Interviewer: The target is reactive intermediate/imine deaminase, and the site spans helices, neighbouring loops and strands, and the C-terminal tail.

Its sequence is: MKKVVHTKNAPNPVGPYNQAIISGNFVFTAGQIALHPESGELEDNDIKKQTERVIKNIEAVLLAAGSDLAQVIKTTVFLKNMSDFSSMNEVYGKYFTIDPPARSAVEVSRLPKDVLVEIECIAVLKK

The starting binder, a nanobody, is: DVQLVESGGGLVQAGGSLRLSCAASGFTFSKYTMYWGRQAPGKGREWVSGIGQIGSVKAYASSVKGRFTISRDNAKNTLYLQMNNLKPEDTALYYCARSSPQTDTRNTDRYDHWGQGTQVTVSS

Co-folded model of the target and the binder:
Amino acid sequence: MKKVVHTKNAPNPVGPYNQAIISGNFVFTAGQIALHPESGELEDNDIKKQTERVIKNIEAVLLAAGSDLAQVIKTTVFLKNMSDFSSMNEVYGKYFTIDPPARSAVEVSRLPKDVLVEIECIAVLKK
Amino acid sequence: DVQLVESGGGLVQAGGSLRLSCAASGFTFSKYTMYWGRQAPGKGREWVSGIGQIGSVKAYASSVKGRFTISRDNAKNTLYLQMNNLKPEDTALYYCARSSPQTDTRNTDRYDHWGQGTQVTVSS
Repeated sequence: MKKVVHTKNAPNPVGPYNQAIISGNFVFTAGQIALHPESGELEDNDIKKQTERVIKNIEAVLLAAGSDLAQVIKTTVFLKNMSDFSSMNEVYGKYFTIDPPARSAVEVSRLPKDVLVEIECIAVLKK
Repeated sequence: DVQLVESGGGLVQAGGSLRLSCAASGFTFSKYTMYWGRQAPGKGREWVSGIGQIGSVKAYASSVKGRFTISRDNAKNTLYLQMNNLKPEDTALYYCARSSPQTDTRNTDRYDHWGQGTQVTVSS
């Protein structure tokens, strides 16, 4: 049985998807890009600012699901340019600190709205 | 050793306000999502509010939204709960709690540490 997650504290979906789905003890988030939740505007074209905005959007979705960043078990990081990896990782490491999740990081040809980074995650729900 | 110590509870009349504090020590406070919970006599624990690591992302139970405000000061290792327009049904032992890391597979609770709590009593 799936349960839909929605919060105004993360960007509204701009297509046929939900911010996250809960199934069993797992939360599956949509990929987040650096949109601001209230205005819907894109963050500046700067990898560090975009990474931080993305992770804040993920955190908001997880809190609405009854989870949080400490409960994340897997992240997938999509980068427009692999040369941005160290800068992305610097910001990422500020948020995923204690027992960080498993991670894949890959370079892609293009991301929605030509952003520099997109991140999705899988988290657990603990009571 | 991880310690969470709540303060600021007391007796207050309905419609009044209180500000709870939770002093954290023994861990890097700024790296953890933090929560307030409460337990009324004869009832189970109720989630009240949560706040992300930086303090900008917040969530509230529907029963307290609009009346309670969670905040944190990472420089002072302190978590806060501002409670306004208090009602008799808010009477409970209020405790702060720390998020449990996902790598602790033996712990099924999302909290791995919580304080002893501070009593809030709202009279009519």

Designer: Every structure and outcome here is computed, not measured. Numbering runs sequentially along each chain, not by an antibody scheme. The incumbent is the best design so far.

Interviewer: Do asparagine in place of binder Thr33 and lysine in place of Gln53 leave affinity intact?

Designer: No, predicted affinity drops sharply. Thr33 in CDR1 rests against target Asp68, while Gln53 in CDR2 hydrogen-bonds with target Glu59 and Tyr95. The variant has no reliable pose, and neither mutation can be singled out.

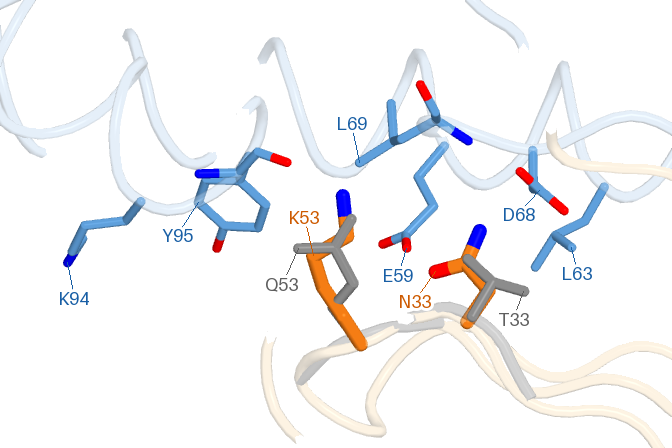
Asn33 and Lys53 overlaid on the incumbent's pose near target Glu59, Asp68 and Tyr95, with old side chains gray, new ones orange and target residues blue. Each close-up shows one of several predicted models, with close polar atoms joined by dashes; the discussion ignores those that don't recur across predictions.

Interviewer: True or false: glycine in place of binder Gln53, with glutamate in place of Ser99, changes binding very little.

Designer: False; modelled binding deteriorates greatly, leaving no dependable pose. Ser99 in CDR3 hydrogen-bonds to target Asp68 and Gln71. Glutamate might repel that aspartate, and glycine might loosen CDR2.

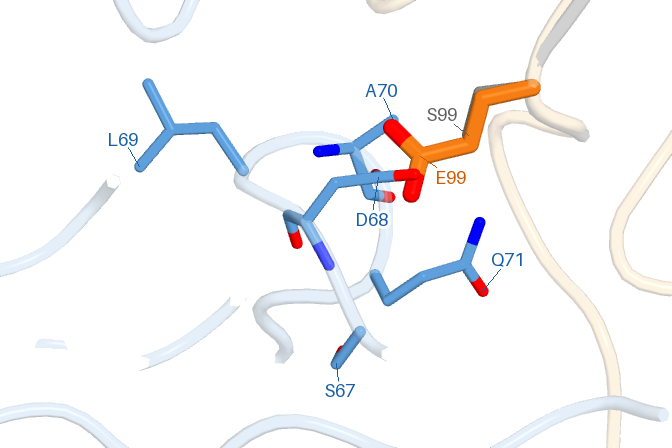
Glu99 overlaid on the incumbent's pose near target Asp68 and Gln71.

Interviewer: Describe binding with phenylalanine in place of binder Tyr35 and tyrosine in place of Asp109.

Designer: It is predicted to bind much like the incumbent, which stays. Removing the hydroxyl at CDR1 position 35 costs a hydrogen bond to target Asp68, apparently a tolerable loss. Either residue at 109 only grazes the target's tail.

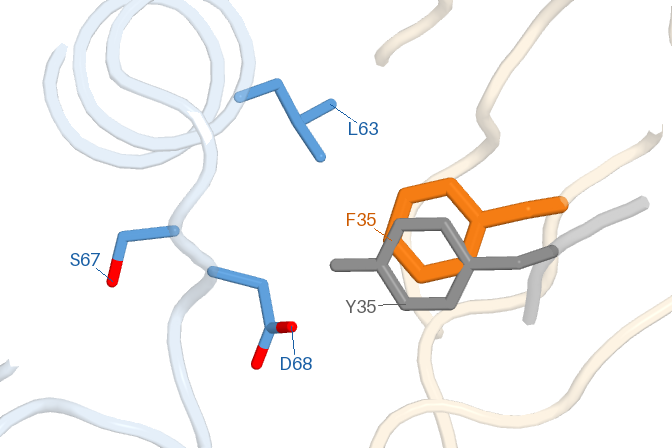
Phe35 beside target Leu63, Ser67 and Asp68.

Interviewer: How does arginine in place of binder Thr103, with glutamate in place of Arg110, compare?

Designer: It falls far short in predicted affinity and cannot be placed confidently. In CDR3, Thr103 hydrogen-bonds to target Asp99, and Arg110 to the backbones of target Gly66 and Lys127. Glutamate's side chain cannot donate hydrogen bonds as arginine's does, which may matter.

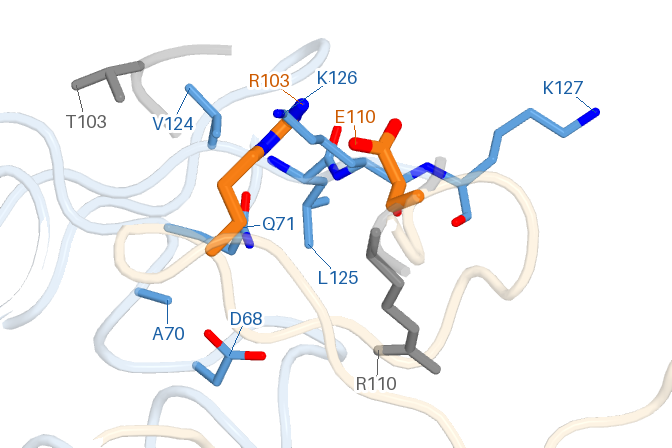
Arg103 and Glu110 overlaid on the incumbent's pose near target Gln71, Lys126 and Lys127.

Interviewer: Does glutamine in place of binder Thr108 leave affinity unchanged?

Designer: No, predicted affinity increases, making this the incumbent. This CDR3 residue keeps its backbone hydrogen bond with target Lys127 and now also lies against it, plausibly through greater reach. Nearby, binder Thr103 settles against target Gln71 and Ile73.

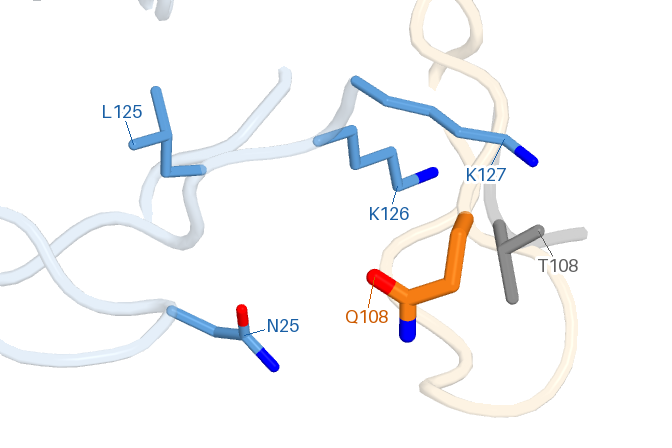
Gln108 beside target Asn25, Lys126 and Lys127.

Interviewer: True or false: asparagine in place of binder Thr33, with tyrosine in place of Gln102, changes little.

Designer: False; computed binding deteriorates severely. Thr33 touches target Asp68, and Gln102's backbone bonds to target Lys126. Without a trustworthy pose, the new contacts are unknown.

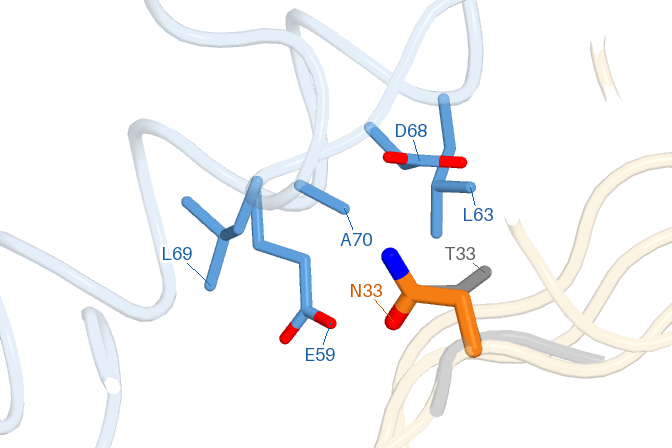
Asn33 with target Leu63, Asp68 and Leu69.

Interviewer: Describe binding with valine in place of binder Gln108 and tyrosine in place of Arg110.

Designer: It is expected to bind far more weakly, with no settled pose. The old residues hold target Lys127 and Gly66, respectively. Shorter valine and a rigid ring may fit there less well than long polar chains.

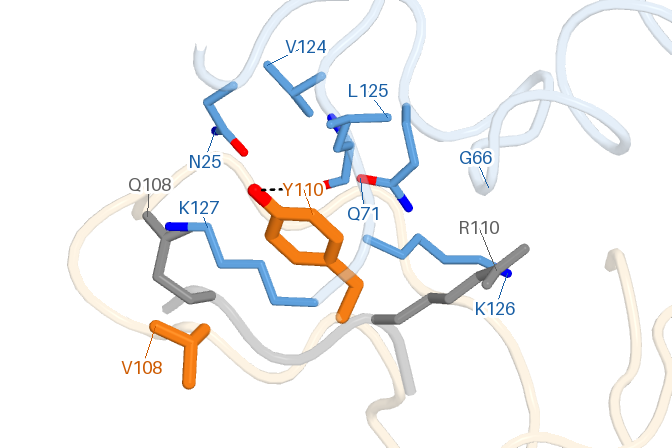
Val108 and Tyr110 with target Gly66, Lys126 and Lys127.

Interviewer: How does lysine in place of binder Tyr32, with alanine in place of Tyr35, compare?

Designer: Predicted affinity falls far below the incumbent's, and the pose is uncertain. Tyr32 covers target Ile98, and Tyr35 bonds to target Asp68. Since Tyr35's hydroxyl seems dispensable, losing one or both rings is the likelier cause.

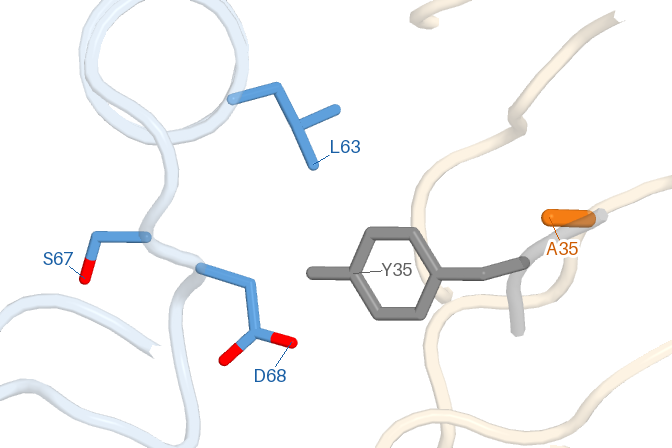
Ala35 with target Leu63, Ser67 and Asp68.

Interviewer: Do tyrosine in place of binder Pro101 and arginine in place of Thr103 leave affinity unchanged?

Designer: No, predicted affinity rises greatly, and both carry forward. Tyr101 keeps proline's contact with target Ile98 and adds Ala70. Where threonine leans on target Gln71, Ile73 and Val124, Arg103 hydrogen-bonds to the target backbone at Ala70, Val72 and Asp99. Arginine suits carbonyl oxygens, but either mutation could drive the gain. This also casts suspicion on Glu110 in the earlier pairing with Arg103.

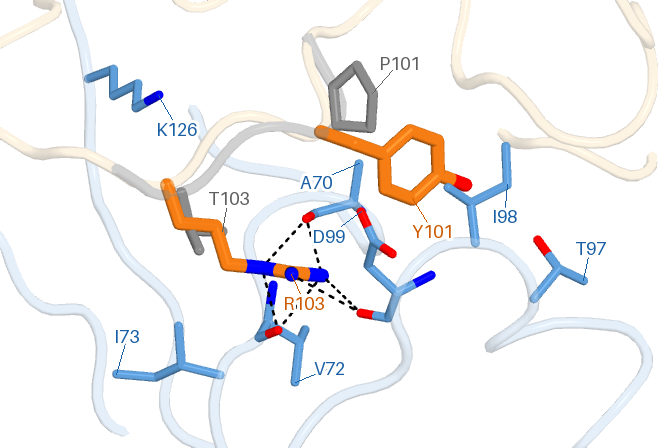
Tyr101 and Arg103 beside target Ala70, Val72, Ile98 and Asp99.

Interviewer: True or false: valine in place of binder Arg103, with tryptophan in place of Asp109, changes little.

Designer: True, as predicted, so the incumbent stays. Valine gives up arginine's hydrogen bonds and nestles against target Ile73 and Val124, while Trp109 merely brushes the tail. Hydrophobic packing may compensate, though tryptophan could contribute.

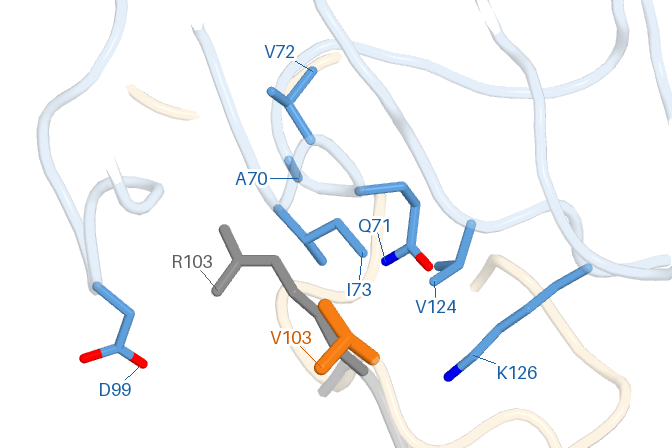
Val103 beside target Ile73 and Val124.

Interviewer: Describe binding with arginine in place of binder Ser56 and lysine in place of Val57.

Designer: Modelled binding is far weaker, without a credible pose. In CDR2, Ser56 skims target Lys56, and Val57 sits against target Lys56, Glu59 and Ala60. Long cationic chains might crowd this helix or repel its lysine.

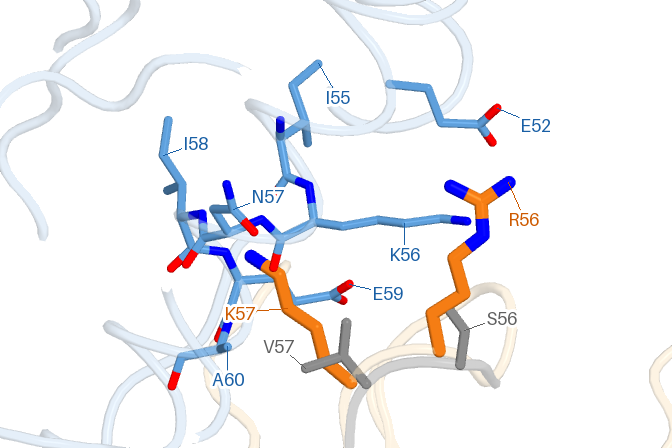
Arg56 and Lys57 overlaid on the incumbent's pose near target Lys56, Glu59 and Ala60.

Interviewer: How does proline in place of binder Tyr101, with arginine in place of Gln102, compare?

Designer: It falls far short in predicted affinity. Proline hardly reaches target Ala70 and Ile98, whereas Arg102 preserves the backbone bond to target Lys126. That suggests the lost ring is responsible.

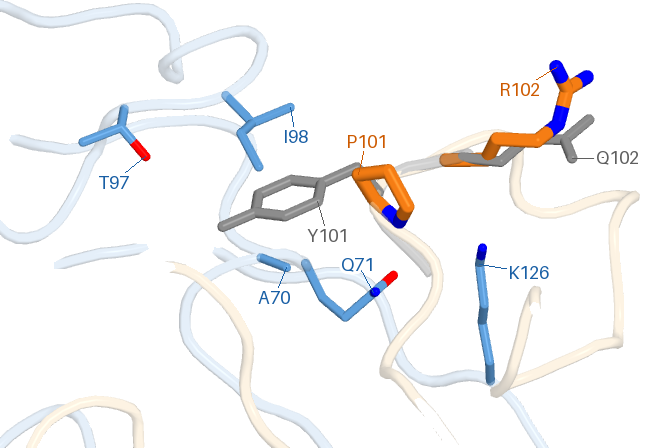
Pro101 and Arg102 beside target Ala70, Ile98 and Lys126.

Interviewer: Do asparagines in place of binder Tyr32 and Asp104 leave affinity intact?

Designer: No, computed affinity drops steeply. Neither asparagine keeps a steady target contact. Asp104 in CDR3 only grazes target Lys126, so losing Tyr32's packing against target Ile98 probably matters more.

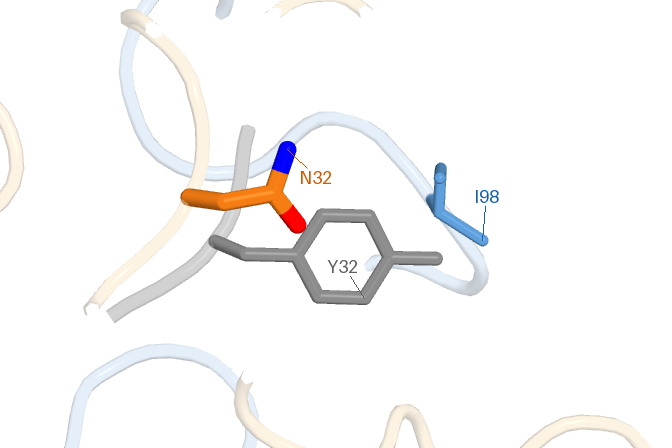
Asn32 with target Ile98.

Interviewer: True or false: methionine in place of binder Arg103 changes little.

Designer: False; predicted binding deteriorates. Methionine touches target Gln71 and Ile73 but cannot reproduce arginine's hydrogen bonds. Valine lacks them too, so its contact with target Val124, or the accompanying Trp109, may explain the difference.

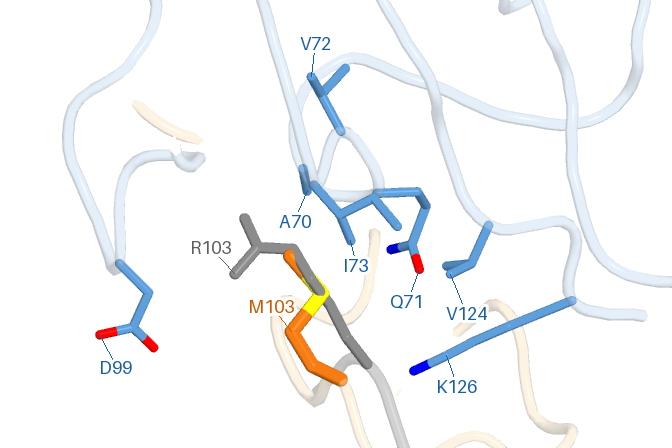
Met103 beside target Gln71, Ile73 and Val124.

Interviewer: Describe binding with just asparagine in place of binder Thr33.

Designer: It is predicted to bind far more weakly, with no reliable pose. Threonine's compact, branched shape may be needed against target Asp68. This mutation alone could account for both earlier losses involving it.

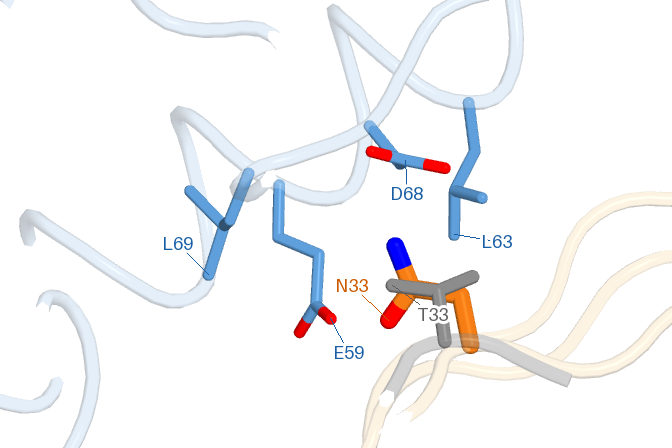
Asn33 with target Glu59, Leu63, Asp68 and Leu69.

Interviewer: How does serine in place of binder Lys31, with arginine in place of Gln102, compare?

Designer: It outperforms the incumbent in predicted affinity and replaces it. In CDR1, Lys31 rests against target Thr97 and Ile98; serine keeps the Ile98 contact and hydrogen-bonds to Thr97. Arg102's backbone bonds to target Gln71 as well as Lys126. The credit cannot be divided, but Arg102 is tolerated here, further implicating Pro101 earlier.

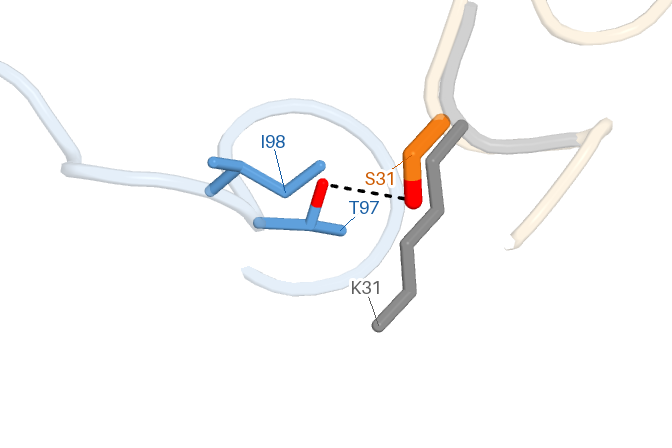
Ser31 beside target Thr97 and Ile98.

Interviewer: Which design is best overall?

Designer: That one, predicted to bind far better than the start, with a confidently modelled interface. It carries Ser31, Tyr101, Arg102, Arg103 and Gln108: DVQLVESGGGLVQAGGSLRLSCAASGFTFSSYTMYWGRQAPGKGREWVSGIGQIGSVKAYASSVKGRFTISRDNAKNTLYLQMNNLKPEDTALYYCARSSYRRDTRNQDRYDHWGQGTQVTVSS

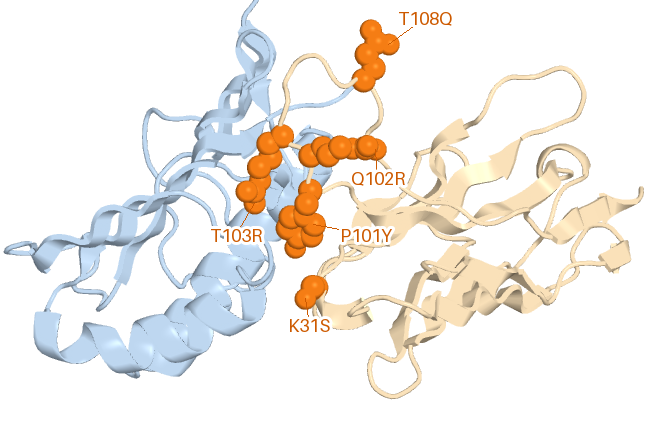
The final complex, target pale blue and binder pale orange, with side chains that differ from the start as orange spheres.

Interviewer: What does this target want from a binder?

Designer: The predictions favor aromatic rings at binder positions 32 and 101 around target Ile98, threonine at 33 against target Asp68, and glutamine at 108 along target Lys127. They favor arginines at 103 and 110, donating hydrogen bonds to the target backbone, although Val103 with Trp109 does about as well. Ser31 and Arg102 help as a pair, while position 109 and Tyr35's hydroxyl appear forgiving.

They disfavor Asn33 and Met103 individually. On evidence from paired mutations only, they also advise against replacing binder Gln53 or Arg110, putting an acid at 99, or placing long positive side chains at 56 and 57.